Scientist: The surface our nanobody covers is mostly loops, with phenylalanines and prolines beside a few charged residues. It belongs to peptide methionine sulfoxide reductase B6 from Arabidopsis thaliana.

The target is: MNTSPKMEMEMKMETKAAPEAGMIKKSNEEWRTVLSPEQFKILREKSIEKRGSGEYVKLFEEGIYCCVGCGNPVYKSTTKFDSGCGWPAFFDAIPGAINRTEERAGLRYEITCTKCDGHLGHVLKNEGFPTPTDERHCVNSVALKFSSAITSQ

The starting nanobody is: EVQLVESGGGLVQAGGSLRLFCAASGFDIIDYHMAWLRQAPGKRREWVAMITTDGETYYADSVKDRFTISRDNAKNTVSLQMNSLKPEDTAIYFCAAMAVNRYRESDPAIHWGQGTQVTVSS

The two are predicted to dock like this:
Amino acid sequence: MNTSPKMEMEMKMETKAAPEAGMIKKSNEEWRTVLSPEQFKILREKSIEKRGSGEYVKLFEEGIYCCVGCGNPVYKSTTKFDSGCGWPAFFDAIPGAINRTEERAGLRYEITCTKCDGHLGHVLKNEGFPTPTDERHCVNSVALKFSSAITSQ
Amino acid sequence: EVQLVESGGGLVQAGGSLRLFCAASGFDIIDYHMAWLRQAPGKRREWVAMITTDGETYYADSVKDRFTISRDNAKNTVSLQMNSLKPEDTAIYFCAAMAVNRYRESDPAIHWGQGTQVTVSS
């Protein structure tokens, strides 16, 4: 699309700068306009939803779980399992979807969405699960939005 | 009573093939991710392969392209085809089931089999 000289110049400047990885940045005031109070507490203030209360704790349908803050796909239903912990649990994330911040070396990490830096929950390692990762991604349902897959009947 | 019973282990020459079976009773594997793990003498139990409820498969790097996991929900069985066997594949092989959806919250999240011995001679 051909554009005005100003828009063309802005596009050239943006392509010369190191592009951000699609990171969404908003102030907390801006986040409060698009998140519910509970979502804000979870994603921005790193709260934990009550055990067993989450919409997705007992959801086992085929589909994709996306970050509720930005829509970034973060987990596939195929990695979900029933850990008994009272939160949705996954043994692996969609590649590139989460960042990990170490809280206890080799054992426990905070996980955040790579696109908006929203807090999702924690990864715990080495608990003895018979999975490729031996990881439990313990994720707040409030931080997620499920998108059901369309399947043949 | 919930059980996973492995079979098909034995002695085989290096380069040979072996097929392991895991029969489940007392529950339907359709609601479980199914896995094979192994433990060599003096070593920690290590994950080998998994097949999800949706049929997606995962393999440890050490066995990729040599082993194939499959499930038969109608027969309530899981199998592990092991080709191009090496002496380092010698281990007790365990079947495991990891619940995706538990009908009773008191049921264990993971069911384990008793194991079957595989010995690969050089």
């Amino acid at each position: 699309m051909n554009t005005s000289p100003k828009m063309e110049m802005e596009m050239k400047m943006e392509t010369k700068a190191a592009p951000e990885a699609g990171m969404i940045k908003k102030s907390n005031e801006e986040w409060r306009t698009v998140l519910s109070p509970e979502q804000f507490k979870i994603l921005r203030e790193k709260s934990i939803e009550k055990r067993g209360s989450g919409e997705y704790v007992k959801l086992f349908e085929e589909g994709i779980y996306c970050c509720v803050g930005c829509g970034n796909p973060v987990y596939k239903s195929t990695t979900k399992f029933d850990s008994g912990c009272g939160w949705p649990a996954f043994f692996d994330a969609i590649p590139g979807a989460i960042n990990r911040t170490e809280e206890r070396a080799g054992l426990r990490y905070e996980i955040t969405c790579t696109k908006c830096d929203g807090h999702l929950g924690h990864v715990l390692k080495n608990e003895g699960f018979p999975t490729p990762t031996d990881e439990r991604h313990c994720v707040n349902s409030v931080a997620l939005k499920f998108s059901s897959a369309i399947t043949s009947q | 009573e919930v059980q996973l019973v492995e079979s098909g282990g034995g002695l085989v020459q290096a380069g040979g093939s072996l097929r392991l079976f895991c029969a489940a009773s007392g529950f339907d594997i359709i609601d479980y991710h199914m896995a094979w793990l192994r433990q060599a003498p003096g070593k920690r139990r290590e994950w080998v392969a998994m097949i999800t409820t949706d049929g997606e498969t995962y393999y440890a790097d050490s066995v990729k392209d040599r082993f194939t996991i499959s499930r038969d929900n109608a027969k309530n069985t899981v199998s592990l085809q092991m080709n191009s066997l090496k002496p380092e594949d010698t281990a007790i092989y365990f079947c495991a089931a990891m619940a995706v959806n538990r009908y009773r919250e008191s049921d264990p999240a993971i069911h384990w089999g008793q194991g079957t011995q595989v010995t690969v001679s050089s």

Colleague: Every structure and binding effect we discuss is predicted, not measured. Numbering runs sequentially along each chain, without an antibody scheme. Each mutant is compared with the reference, the best design so far.

Scientist: I'm tempted to drop the binder mutant with Glu56 to Val, Asn101 to Arg and Ile110 to Tyr. Would I miss a better binder?

Colleague: No, predicted binding is about the same, so the reference stays. In CDR2, Val56 rests against target Thr78 but gives up a hydrogen bond to it and a salt bridge to target Lys76. In CDR3, Arg101 only grazes target Phe60, while Tyr110 keeps target Phe129 and loses Pro130. Gains and losses could be cancelling.

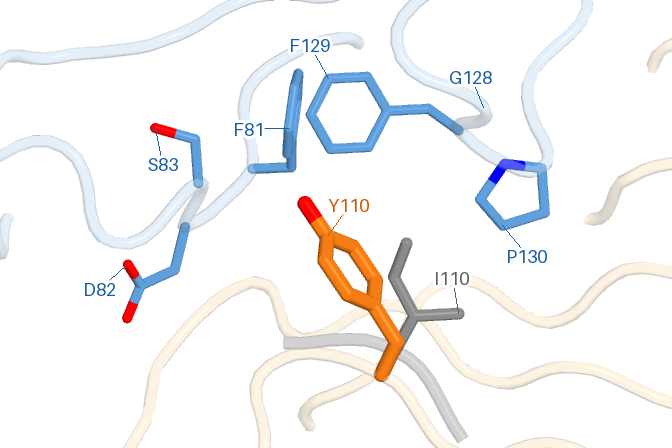
Ile110 to Tyr near target Phe129 and Pro130, with the old side chain gray, the new one orange and target residues blue. These views use one predicted model apiece and draw its polar contacts as dashes; the text goes by what most predictions agree on, which may be fewer bonds.

Scientist: Should Met98 to Leu be avoided?

Colleague: No, it slightly boosts predicted binding and becomes the reference. This CDR3 residue keeps its contacts with target Phe81, Phe129 and Pro130, losing only Thr131. Leucine is less flexible than methionine, so it may settle into that hydrophobic patch at a lower cost.

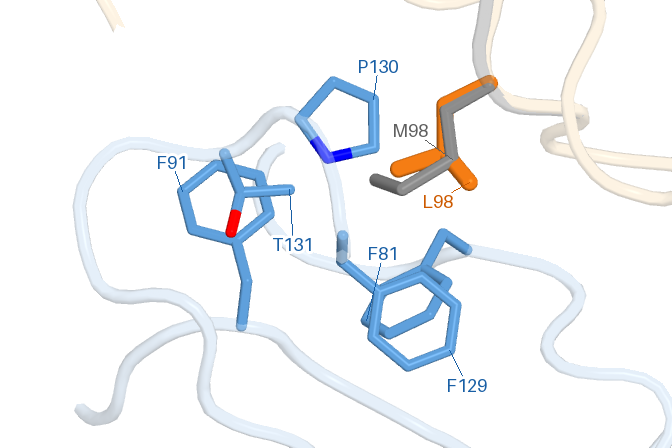
Met98 to Leu among target Phe81, Phe129, Pro130 and Thr131.

Scientist: Would a mutant with Asp28 to Thr, Asp54 to Ala and Asn101 to Arg outcompete the reference?

Colleague: Plausibly yes. It is predicted to bind better, and all three swaps carry forward. Position 28 in CDR1 has no lasting target contact either way. Ala54 in CDR2 only brushes target Thr78, where aspartate sat closer, and Arg101 lies against target Phe60 as asparagine did. The contacts don't explain the gain. The more positive charge might matter, but no single swap can take the credit.

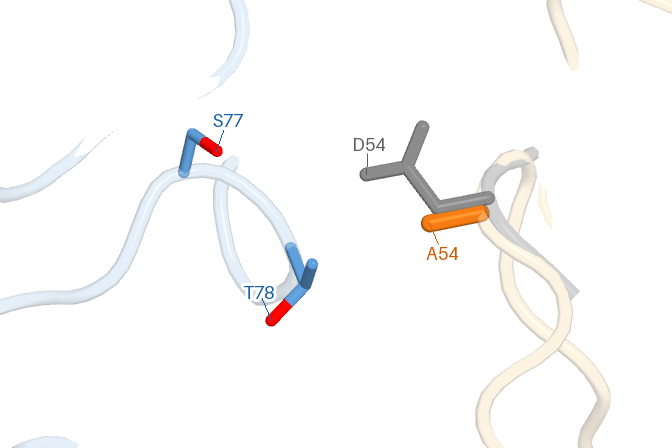
Asp54 to Ala beside target Ser77 and Thr78.

Scientist: If I leave Arg101 to Val off the panel, do I lose a better binder?

Colleague: No, drop it; predicted binding declines. Valine still meets target Phe60, though binder Ala35 loses target Pro130. Arginine's length or charge may suit this spot better than a short, branched side chain.

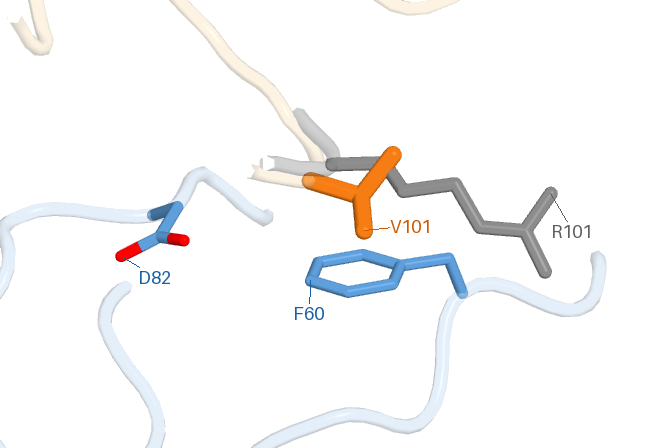
Arg101 to Val near target Phe60 and Asp82.

Scientist: Is Glu56 to Ser one to avoid?

Colleague: Not necessarily; it's predicted to be neutral, and the reference stands. Serine loses the salt bridge to target Lys76 and the hydrogen bond to Thr78, while binder Val100 gains contact with target Phe60. Such polar bonds may bring little net benefit, since water competes for the same groups.

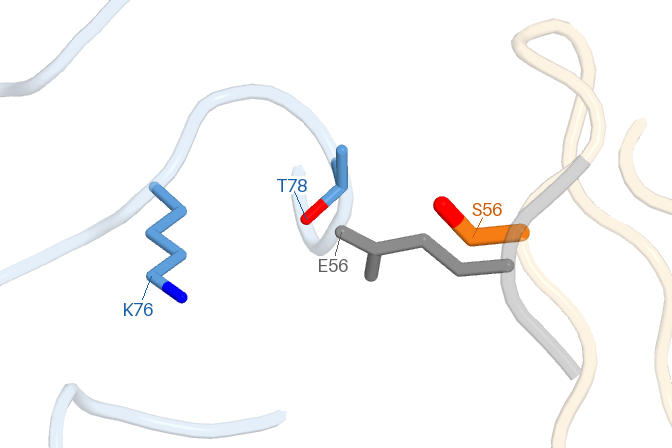
Glu56 to Ser with target Lys76 and Thr78.

Scientist: Would Ala99 to Gly with Glu105 to Ser beat the reference for the target?

Colleague: Plausibly, by a slight predicted margin, making this the new reference. Gly99 keeps the backbone hydrogen bond to target Asp82. Glu105 hardly reaches target Lys58, and serine there has no steady partner. Elsewhere, binder His33 gains contact with target Phe91, and binder Arg102 bonds to the backbone of Asp82. Glycine's flexibility may help CDR3 settle, but either swap could be responsible.

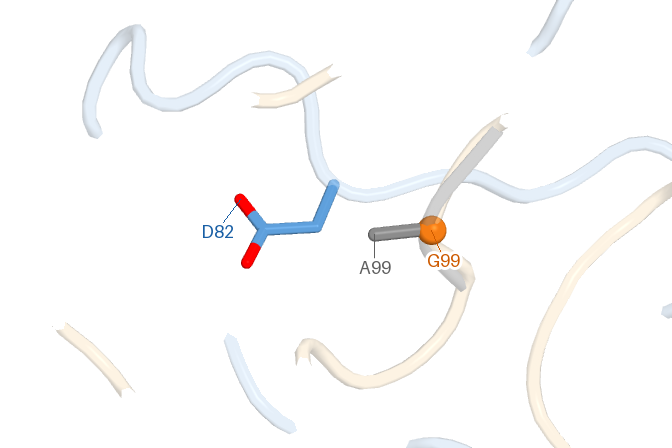
Ala99 to Gly beside target Asp82.

Scientist: I'm inclined to skip Thr52 to Gln with Tyr58 to Leu. Would I miss an improvement?

Colleague: No, modelled binding is about level, so neither CDR2 swap is kept. Gln52 hydrogen-bonds to the backbone of target Thr78, which threonine only skims. Leu58 keeps target Phe91 but trades Pro132 for Met9 and Lys12. Binder Glu56 loses its salt bridge and His33 its Phe91 contact, perhaps offsetting the additions.

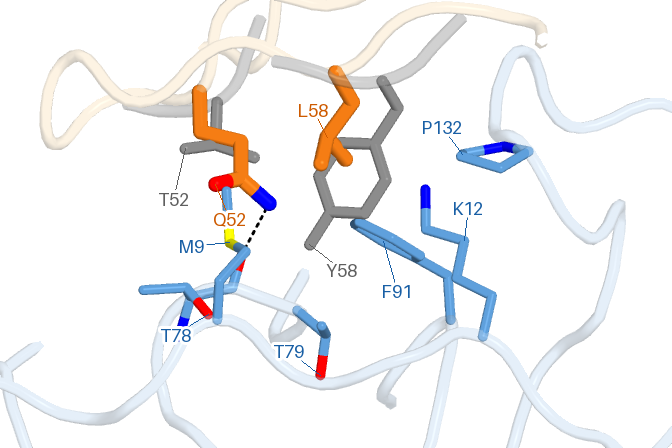
Tyr58 to Leu and Thr52 to Gln with target Met9, Lys12, Thr78, Phe91 and Pro132.

Scientist: Should I steer clear of Glu56 to Gln?

Colleague: Yes, predicted binding drops. Glutamine holds neither target Lys76 nor Thr78, and the contacts just gained by binder His33 and Arg102 disappear. Lost charge alone is a poor explanation, because serine is tolerated in the previous reference. Those wider changes may matter more.

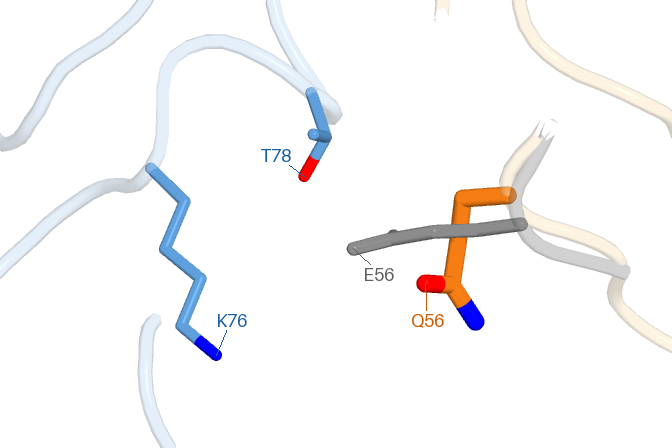
Glu56 to Gln with target Lys76 and Thr78.

Scientist: Would Thr52 to Ile plus Val100 to Met outcompete the reference?

Colleague: No, it is expected to lose by a wide margin. Both positions go from glancing contacts to closer ones: Ile52 against target Thr78, and Met100 against target Phe60, with a backbone bond to Asp82. But binder Glu56 loses both polar bonds, and His33 loses target Phe91. New framework contacts with the target's N-terminus also appear, so the added bulk may be shifting the fit.

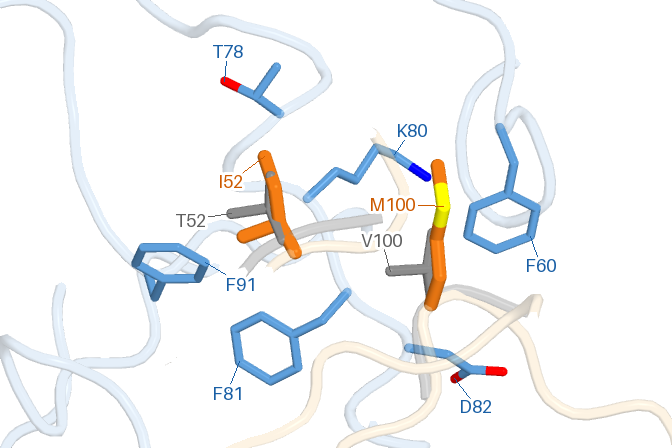
Val100 to Met and Thr52 to Ile near target Phe60, Thr78, Asp82 and Phe91.

Scientist: Suppose I drop His33 to Met. Am I passing up a better binder?

Colleague: No, predicted binding weakens. This CDR1 histidine hydrogen-bonds to the backbone of target Lys80 and leans on Phe91. Methionine touches target Thr79 and Phe91 but cannot supply that bond, which suggests that hydrophobic contact alone is not enough here.

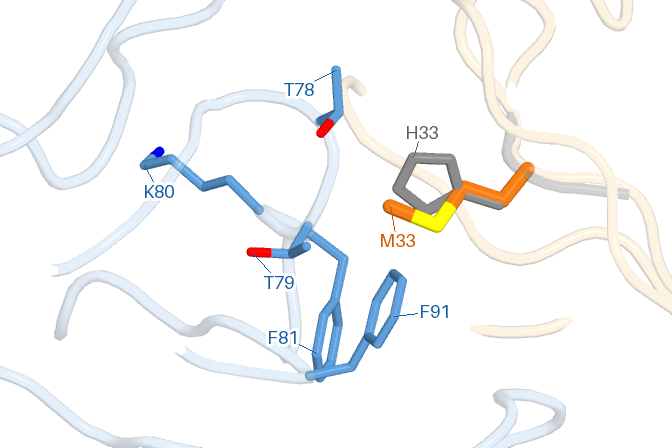
His33 to Met near target Thr79, Lys80 and Phe91.

Scientist: Should the combination of Leu98 to Ile, Arg101 to Ile and Arg102 to His be avoided?

Colleague: Yes, computed binding falls sharply. Ile98 and Ile101 keep their aromatic partners. His102 hydrogen-bonds to target Asp82 and touches Val57, Lys58 and Gly84, but arginine's salt bridge to Asp82 is gone, as is the one from binder Glu56. A shorter, mostly neutral histidine probably suits that aspartate less well, though the three swaps can't be separated.

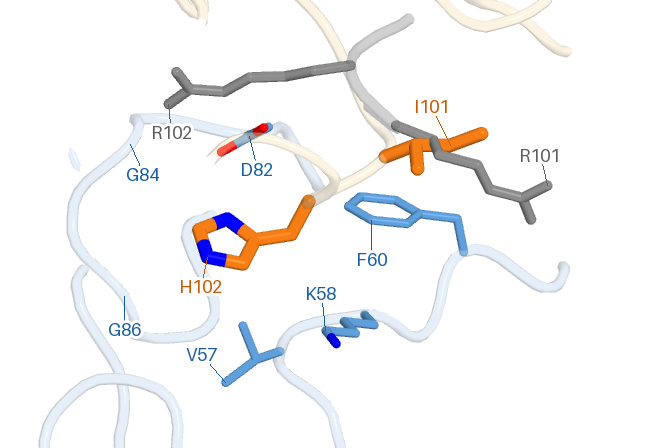
Arg102 to His and Arg101 to Ile near target Val57, Lys58, Phe60 and Asp82, with the old binder laid onto the new pose.

Scientist: Would Ala54 to Gly with Gly99 to Ala win against the reference?

Colleague: Plausibly not; it is predicted to bind slightly worse. Gly54 loses the faint contact with target Thr78, while Ala99 keeps its backbone bond to target Asp82. Binder His33 leaves target Phe91, and binder Arg102 bonds to Asp82 through its own backbone instead of the target's. That fits a small benefit from Gly99, without isolating it.

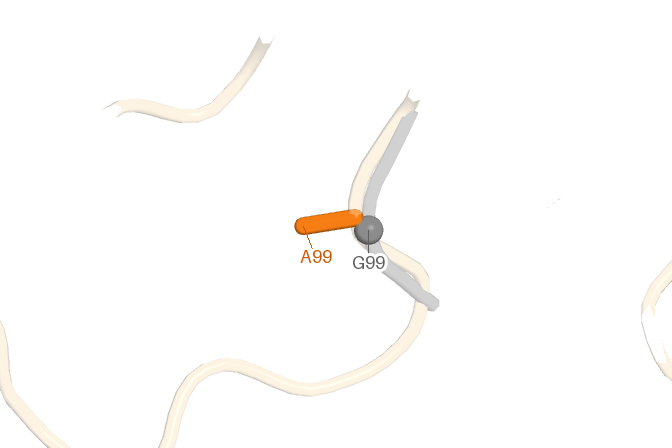
Gly99 to Ala, with no target residue close enough to be drawn.

Scientist: I might cut the mutant with Ala35 to Ile, Ala96 to Tyr and Ile110 to Tyr. Would that cost me a better binder?

Colleague: No, cut it; predicted binding is far worse. All three original residues sit against target Pro130. Ile35 and Tyr96 still touch it, but Tyr110 has no stable target contact, and binder Leu98 loses target Phe129. Enlarging all three probably crowds the space around the proline.

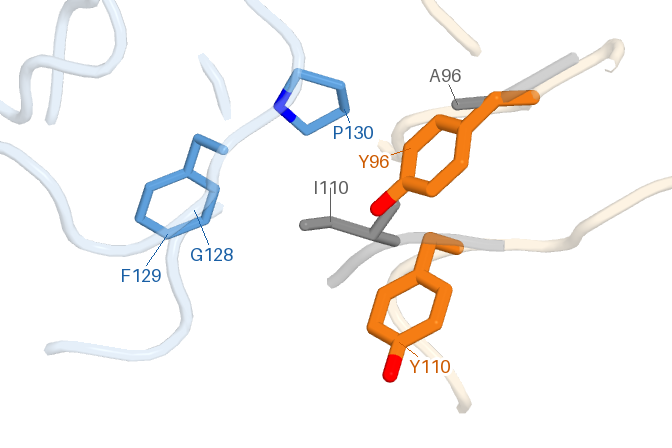
Ile110 to Tyr and Ala96 to Tyr near target Gly128, Phe129 and Pro130.

Scientist: Does Tyr58 to Met need avoiding?

Colleague: Not necessarily; it looks neutral in the predictions, so the reference stays. Methionine covers target Phe91 and Pro132 as tyrosine does, although binder Glu56 loses its hydrogen bond to target Thr78. An aromatic ring seems optional here.

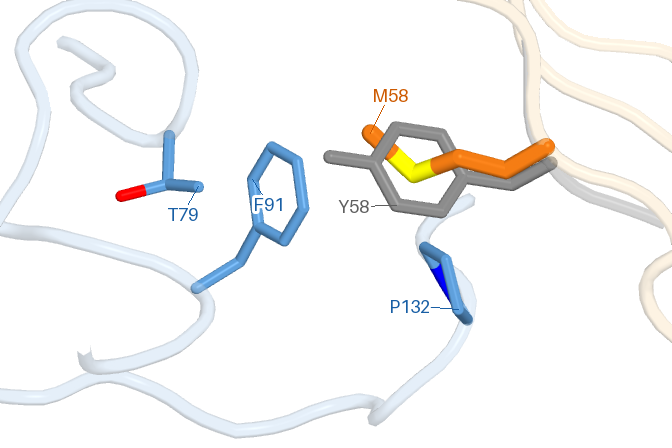
Tyr58 to Met with target Thr79, Phe91 and Pro132.

Scientist: Which design ranks highest overall?

Colleague: The one combining Asp28 to Thr, Asp54 to Ala, Met98 to Leu, Ala99 to Gly, Asn101 to Arg and Glu105 to Ser. It is predicted to bind far better than the start, with a confidently modelled interface.

Its sequence is: EVQLVESGGGLVQAGGSLRLFCAASGFTIIDYHMAWLRQAPGKRREWVAMITTAGETYYADSVKDRFTISRDNAKNTVSLQMNSLKPEDTAIYFCAALGVRRYRSSDPAIHWGQGTQVTVSS

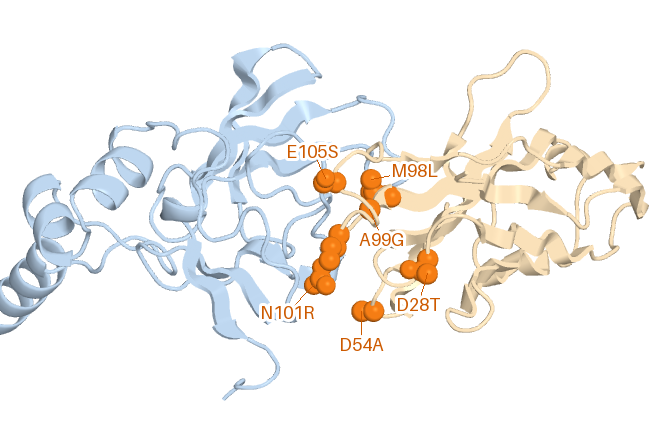
The whole final complex, with the target pale blue, the binder pale orange and side chains that differ from the start as orange spheres.

Scientist: So what does this target want from a binder?

Colleague: The predictions favor a hydrophobic cradle for target Phe129 through Pro132. The binder builds it from small Ala35 and Ala96, framework Leu37 and Trp47, and aliphatic Leu98 and Ile110. Binder Met50 and either tyrosine or methionine at 58 extend the cover to target Phe91.

They also favor binder His33 bonding to the backbone of target Lys80, Arg101 against target Phe60, and Gly99 and Arg102 holding target Asp82, though the evidence for that last pair comes from combined swaps. Position 56 accepts glutamate or serine.

They argue against Met33, Gln56 and Val101 in the binder, against enlarging 52 and 100 together or 35, 96 and 110 together, and against combining Ile98, Ile101 and His102. Added contacts bring no predicted gain in these mutants when several established ones are lost along the way.